Biochemist: The target is large ribosomal subunit protein uL10 from the Patescibacteria group, possibly a single domain of it.

Target sequence: MAITKEKKQAIVKELKEKFDKQKSIVFIDYAGTSVQNLTTLRKNLRETGNELKIAKKTLISRVFKDVDVSGLEGQVGVVFGYEDETSSSKNVYEFTKTHKSIKILGGLLEGNFFEASDVIKLAKLPSKDELLGQLVGILNAPISNFAYVLSGPTSQFVQVLNQIKSKK

Starting minibinder: NKFKKELKLLYIIIKIKIRTMLELAVEMSGGENSPIVKKVKKKLRKAVEKMLDEFDDDDEDTREFKKKMRKFMKKELN

Structure prediction before any mutation:
Amino acid sequence: MAITKEKKQAIVKELKEKFDKQKSIVFIDYAGTSVQNLTTLRKNLRETGNELKIAKKTLISRVFKDVDVSGLEGQVGVVFGYEDETSSSKNVYEFTKTHKSIKILGGLLEGNFFEASDVIKLAKLPSKDELLGQLVGILNAPISNFAYVLSGPTSQFVQVLNQIKSKK
Amino acid sequence: NKFKKELKLLYIIIKIKIRTMLELAVEMSGGENSPIVKKVKKKLRKAVEKMLDEFDDDDEDTREFKKKMRKFMKKELN
Repeated sequence: MAITKEKKQAIVKELKEKFDKQKSIVFIDYAGTSVQNLTTLRKNLRETGNELKIAKKTLISRVFKDVDVSGLEGQVGVVFGYEDETSSSKNVYEFTKTHKSIKILGGLLEGNFFEASDVIKLAKLPSKDELLGQLVGILNAPISNFAYVLSGPTSQFVQVLNQIKSKK
Repeated sequence: NKFKKELKLLYIIIKIKIRTMLELAVEMSGGENSPIVKKVKKKLRKAVEKMLDEFDDDDEDTREFKKKMRKFMKKELN
């Protein structure tokens, strides 16, 4: 059954409103995922301030003009994160560990498209408890230990960037 | 380009870490203007500057990254 022009316009309007509110976006391929498992994912996402929206790629692409949505494989869903930059990627990544039919296709942060591997890096950022330990260390440490907390071995990107530049 | 994209991701990650640490400091002290929050802001500013010194200013993408980081620090860690 074809969707009417009015219904398509309503879907695009809804996607635009969600896009204007979001702090992060994760694109997923949900092909082969049961309705039951999709319902579970929606519930998990809602509990942490996120929302899954499924729509045709052509409608998604009208909202996300700077992203080549047509190049994304499979059946595309959009996960909007409303509360912070990492909750969407963390929740989706955790779900993919036990539900192999869900695949991360990429994400959008601050107007920049990031590939699946980068989204997974965001999902693996230190937990709030780990950051609390780092904060306590900052408060108790001698003045000289500071840079290690922020840029030390927990920051894979500094190591990769140094290797790319070949200057260190 | 890959290098520019990696710098953008690093910028976002550092902002997330700083923002979360500030939120935790406020929760620990009960207020945004507490001495603990001021100490945390000062220590975070120093840590970011030390990290930025690890990058040479040989290219425009690195200079832009440093400029954005310093602007962020001025706004959030003042």

Structural biologist: Every structure and every effect on binding here comes from computation, not experiment.

Biochemist: Would M to F at position 51 of the binder help or hurt the predicted interaction?

Structural biologist: Neither, really, so the starting design remains the running best. M51, in the binder's second helix, only grazes target S151, while the ring rests against S151 and T154. Those small polar residues may offer it little, and binder K39 and V40 lose their packing on target L139.

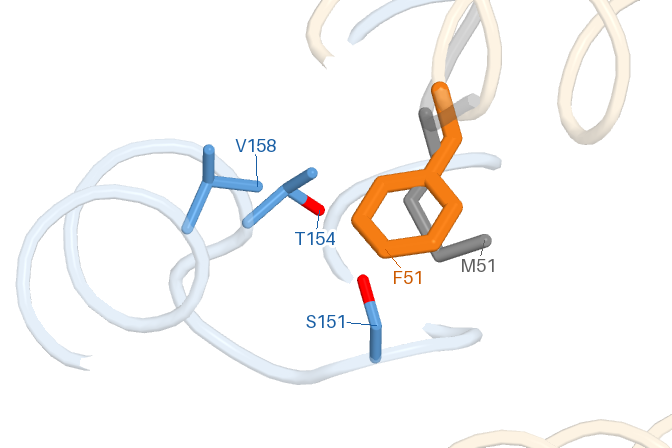
M to F at position 51 near target S151, T154 and V158, with the old side chain gray, the new one orange and target residues blue. In every panel, a dashed line is a polar contact in that particular model; the description keeps to bonds found in a majority of the models.

Biochemist: Does the variant with E to R at position 6 outperform the running best at binding?

Structural biologist: No, they are predicted to perform alike, so E6 stays. From the binder's first helix, it forms a salt bridge with target K121 but sits near the like charge of D118. Arginine pairs with D118 and sits near K121, apparently exchanging one mix of attraction and repulsion for another.

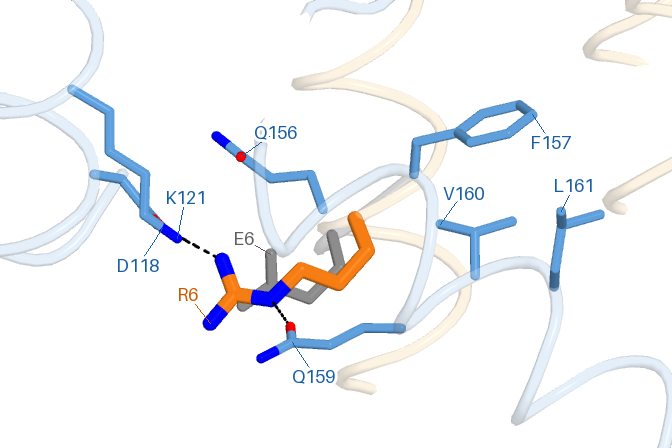
E to R at position 6, with target residues including D118 and K121.

Biochemist: What's the likely effect of I to F at position 12?

Structural biologist: Likely a gain in binding, and this becomes the running best. In the first helix, I12 lies against target L109, E110 and F114. Phenylalanine keeps those and reaches N112, while binder K8 gains packing on F114 and a hydrogen bond to the backbone of target F113. A broad ring probably covers this partly hydrophobic strand surface better.

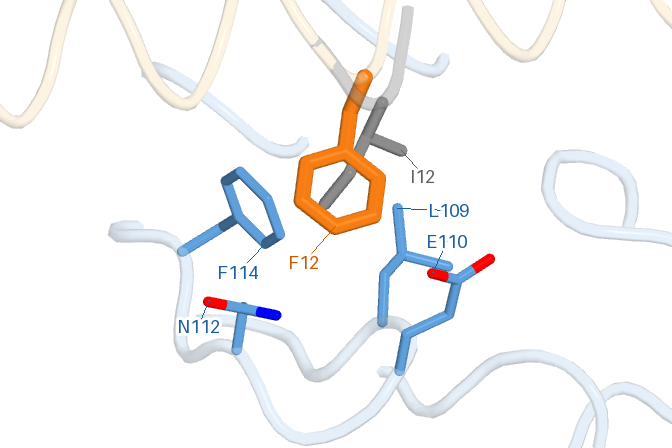
I to F at position 12, with target L109, E110, N112 and F114.

Biochemist: M to F at position 51 again, now alongside F12: keep or toss, binding-wise?

Structural biologist: Either, since predicted binding is essentially unaffected; M51 stays. Where methionine brushes target S151, the ring now meets S151, T154 and V158, though binder V40 again leaves target L139. Extra contact here brings no clear reward in either background.

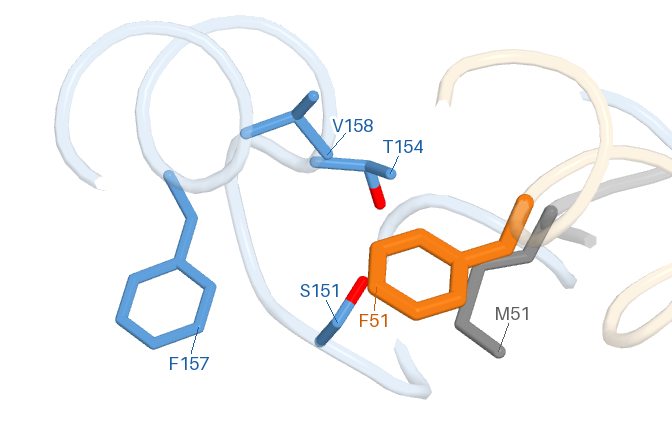
M to F at position 51, with target S151, T154, F157 and V158.

Biochemist: Would K to N at position 50 help or hurt?

Structural biologist: Neither, by prediction, and K50 is retained. It reaches from the second helix to target S144, whereas the shorter asparagine finds no lasting partner. That contact seems dispensable.

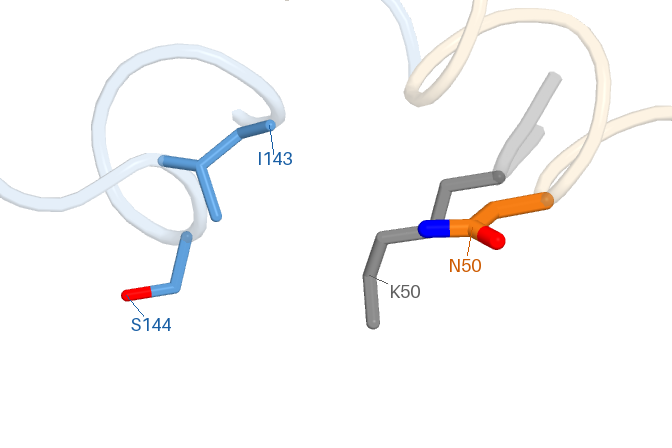
K to N at position 50, with target I143 and S144.

Biochemist: Does K to Y at position 8 beat the running best?

Structural biologist: No, it is predicted to underperform badly and is dropped. K8, in the first helix, lies along target N112 and F114 and hydrogen-bonds to the F113 backbone. Tyrosine merely skims N112. Lysine's flexible stem and terminal amine seem to supply packing and a hydrogen bond together, which the stiff ring fails to reproduce.

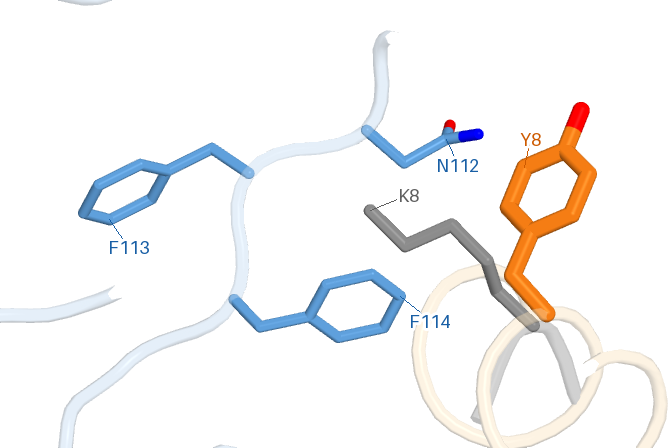
K to Y at position 8, with target N112, F113 and F114.

Biochemist: What should we expect from K to W at position 17?

Structural biologist: Likely no real change in binding, so K17 remains. This first-helix lysine touches target P126 and L150 and hydrogen-bonds to the backbone of V149 and L150. Tryptophan gives up those bonds but sits against L131, F146 and L150. The added hydrophobic packing plausibly offsets the polar loss.

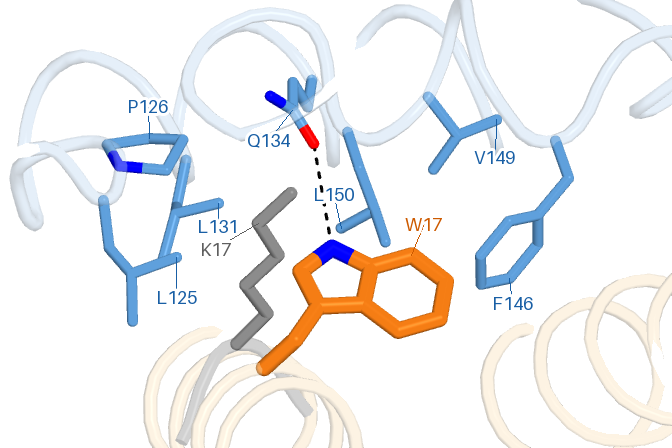
K to W at position 17, with target residues including P126, L131, F146, V149 and L150.

Biochemist: V to A at position 48: keep or toss?

Structural biologist: Either. Modelled binding is about the same, and V48 stays. Both side chains make only glancing contact with target L150 from the second helix, so trimming the valine probably removes little that matters.

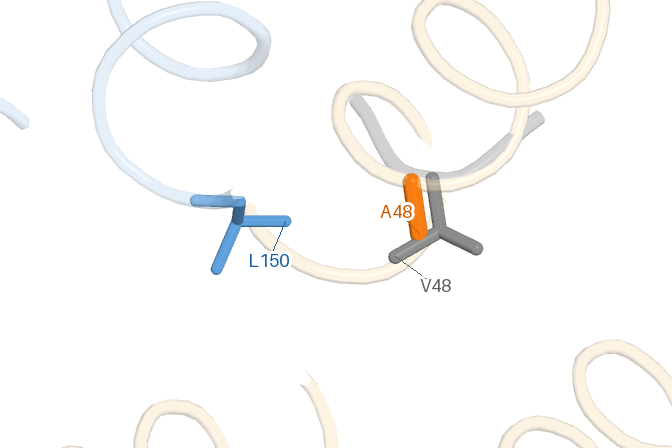
V to A at position 48, with target L150.

Biochemist: Would E to Y at position 6 help or hurt the interaction?

Structural biologist: Hurt, and severely in the prediction, so it is discarded. Tyrosine leaves the charged target pair D118 and K121 and settles against L161, while binder V40 loses target L139. Since arginine is tolerated, the position may prefer a flexible, charged side chain to a ring, though the contacts don't explain so large a drop.

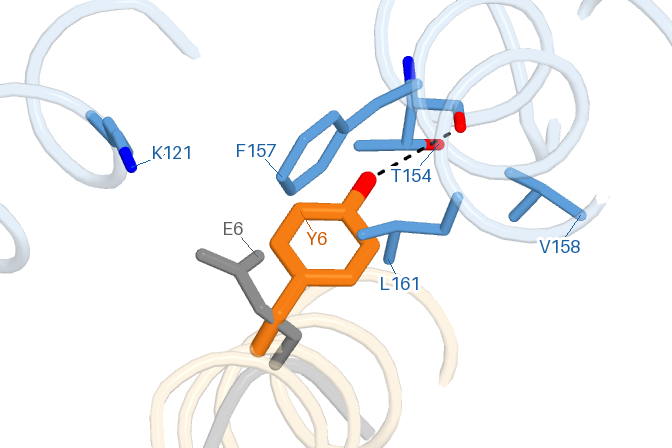
E to Y at position 6, with target residues including K121, F157 and L161.

Biochemist: Does the variant with F to R at position 12 outperform the running best?

Structural biologist: No, its predicted binding is far weaker, so F12 stays. Arginine forms a salt bridge with target E110 and still touches F114, but loses L109 and N112. Binder K8 also loses its packing and its bond to the target backbone. An exposed salt bridge seems a poor substitute for a ring that covers hydrophobic surface and may help position K8.

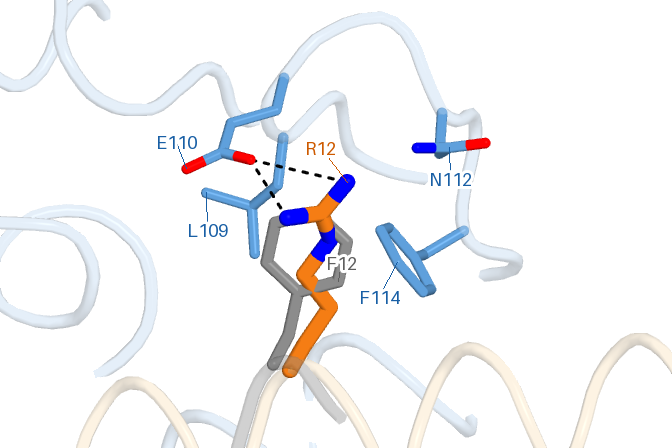
F to R at position 12, with target L109, E110, N112 and F114.

Biochemist: What's the likely effect of L to R at position 10?

Structural biologist: Likely a gain in binding, making this the new running best. L10, in the first helix, hardly reaches target S151 in the current model, whereas arginine lies against F157. Its length and flat, charged tip suit an aromatic partner, which may explain the gain. Nearby, binder E6 and L7 pick up target I164 and L161, respectively.

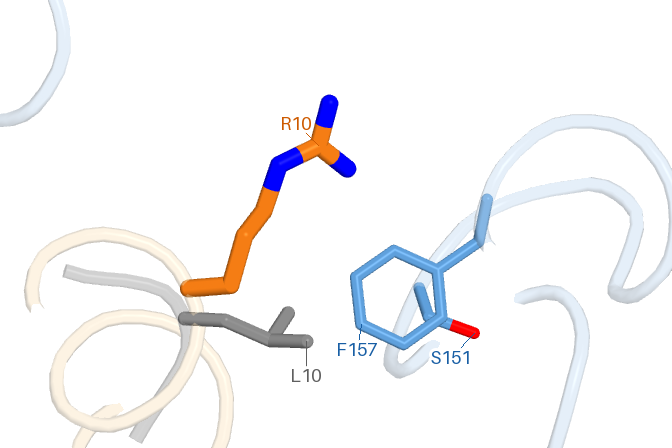
L to R at position 10, with target S151 and F157.

Biochemist: I to Q at position 13: keep or toss, binding-wise?

Structural biologist: Keep; predicted binding improves, and Q13 joins R10 and F12 in the running best. Both isoleucine and glutamine rest on target L125 from the first helix, so the contacts don't account for the gain. An unbranched side chain with a polar tip may simply fit more comfortably.

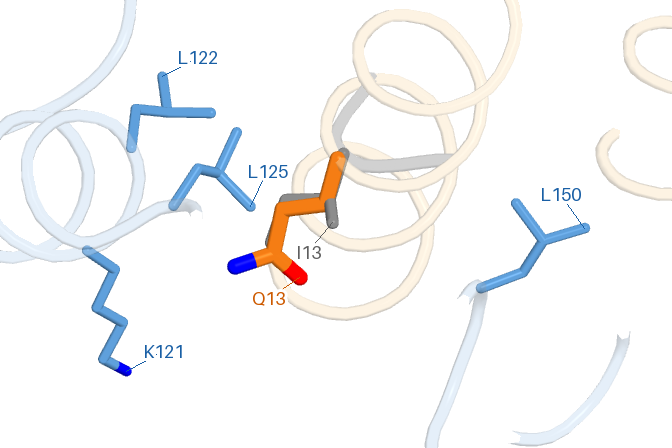
I to Q at position 13, with target K121, L122, L125 and L150.

Biochemist: Would E to Q at position 54 help or hurt?

Structural biologist: Neither, according to the prediction, so E54 is retained. It leans from the second helix onto target T154 and V158, and glutamine keeps only T154. With no salt bridge at stake, the charge appears to matter little.

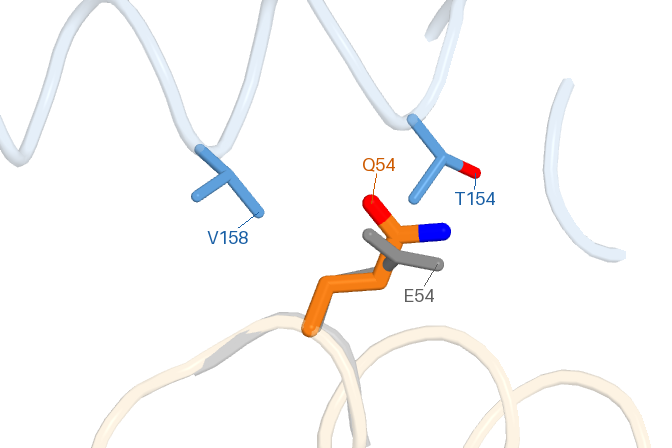
E to Q at position 54, with target T154 and V158.

Biochemist: Does Q to Y at position 13 outperform the running best?

Structural biologist: No, it falls far behind in predicted binding, and Q13 stays. Tyrosine keeps target L125 and adds L122, G152 and P153. However, binder I14, K17 and T20 lose their packing on target L150, P126 and K128, respectively, even as other contacts form. The ring may be too bulky, shifting how the helix sits.

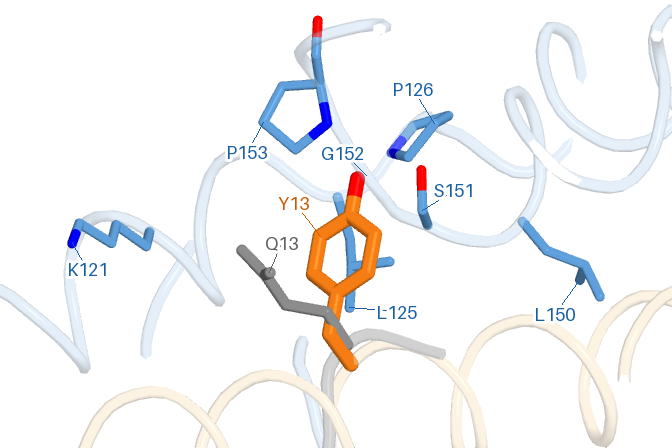
Q to Y at position 13, with target residues including L125, P126, G152 and P153.

Biochemist: What's the likely effect of F to H at position 55?

Structural biologist: Likely a loss in binding, so F55 is kept. From the loop after the second helix, it nestles against target F157, V158 and L161. Histidine makes no stable contact, and binder K2, L7 and I14 lose packing too. A smaller, more polar ring probably suits this hydrophobic patch poorly.

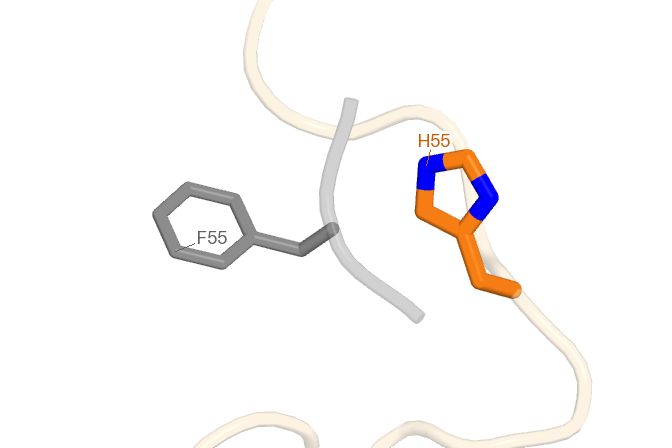
F to H at position 55, with the old binder laid onto the new pose and no target residue near enough to draw.

Biochemist: K to E at position 71: keep or toss?

Structural biologist: Either; computed binding is about the same, and K71 stays. Neither residue holds a target contact from this spot in the third helix, which probably explains why reversing the charge does so little.

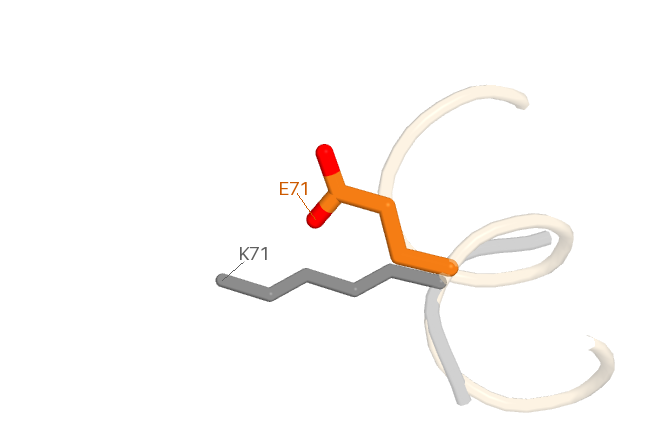
K to E at position 71, with no target residue near enough to draw.

Biochemist: Would A to L at position 25 help or hurt?

Structural biologist: Neither, as modelled, so A25 remains. Leucine turns a faint touch on target L135 into real packing. But along the same first helix, binder L24 loses target L131, M28 loses V136, and E27 loses its salt bridge to K128. The gain and losses may cancel.

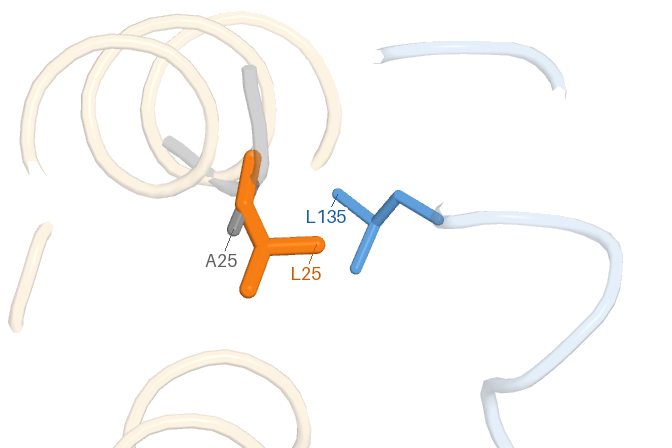
A to L at position 25, with target L135.

Biochemist: Which design comes out best overall?

Structural biologist: The one with three mutations: L to R at position 10, I to F at position 12, and I to Q at position 13. It is predicted to bind far better than the start, with a confidently modelled interface.

Final sequence: NKFKKELKLRYFQIKIKIRTMLELAVEMSGGENSPIVKKVKKKLRKAVEKMLDEFDDDDEDTREFKKKMRKFMKKELN

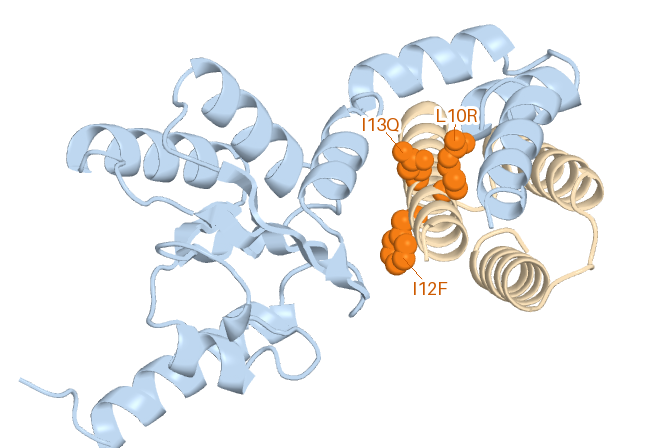
The whole final complex, with the target pale blue, the binder pale orange and side chains that differ from the start as orange spheres.

Biochemist: So what does this target want from a binder?

Structural biologist: The predictions favor a well-fitted first helix. They prefer phenylalanine at binder position 12 over target L109 and F114, lysine at 8 reaching the target's F113 backbone, arginine at 10 against target F157, and a modest side chain such as glutamine at 13 on target L125. Beyond that helix, they favor a hydrophobic ring at 55 against target F157, V158 and L161.

In the final model, binder L24, M28, I36, V40 and L44 also cover the target's hydrophobic stretch from L131 to L150, while binder K15, R19, E27 and D59 form salt bridges, though none of these positions is varied. Binder positions 17, 25, 48, 50, 51, 54 and 71 tolerate the substitutions tried without improving.

The predictions argue against tyrosine at binder positions 6, 8 and 13, arginine at 12 and histidine at 55. Added bulk appears to pay only where it fits and leaves the neighboring contacts in place.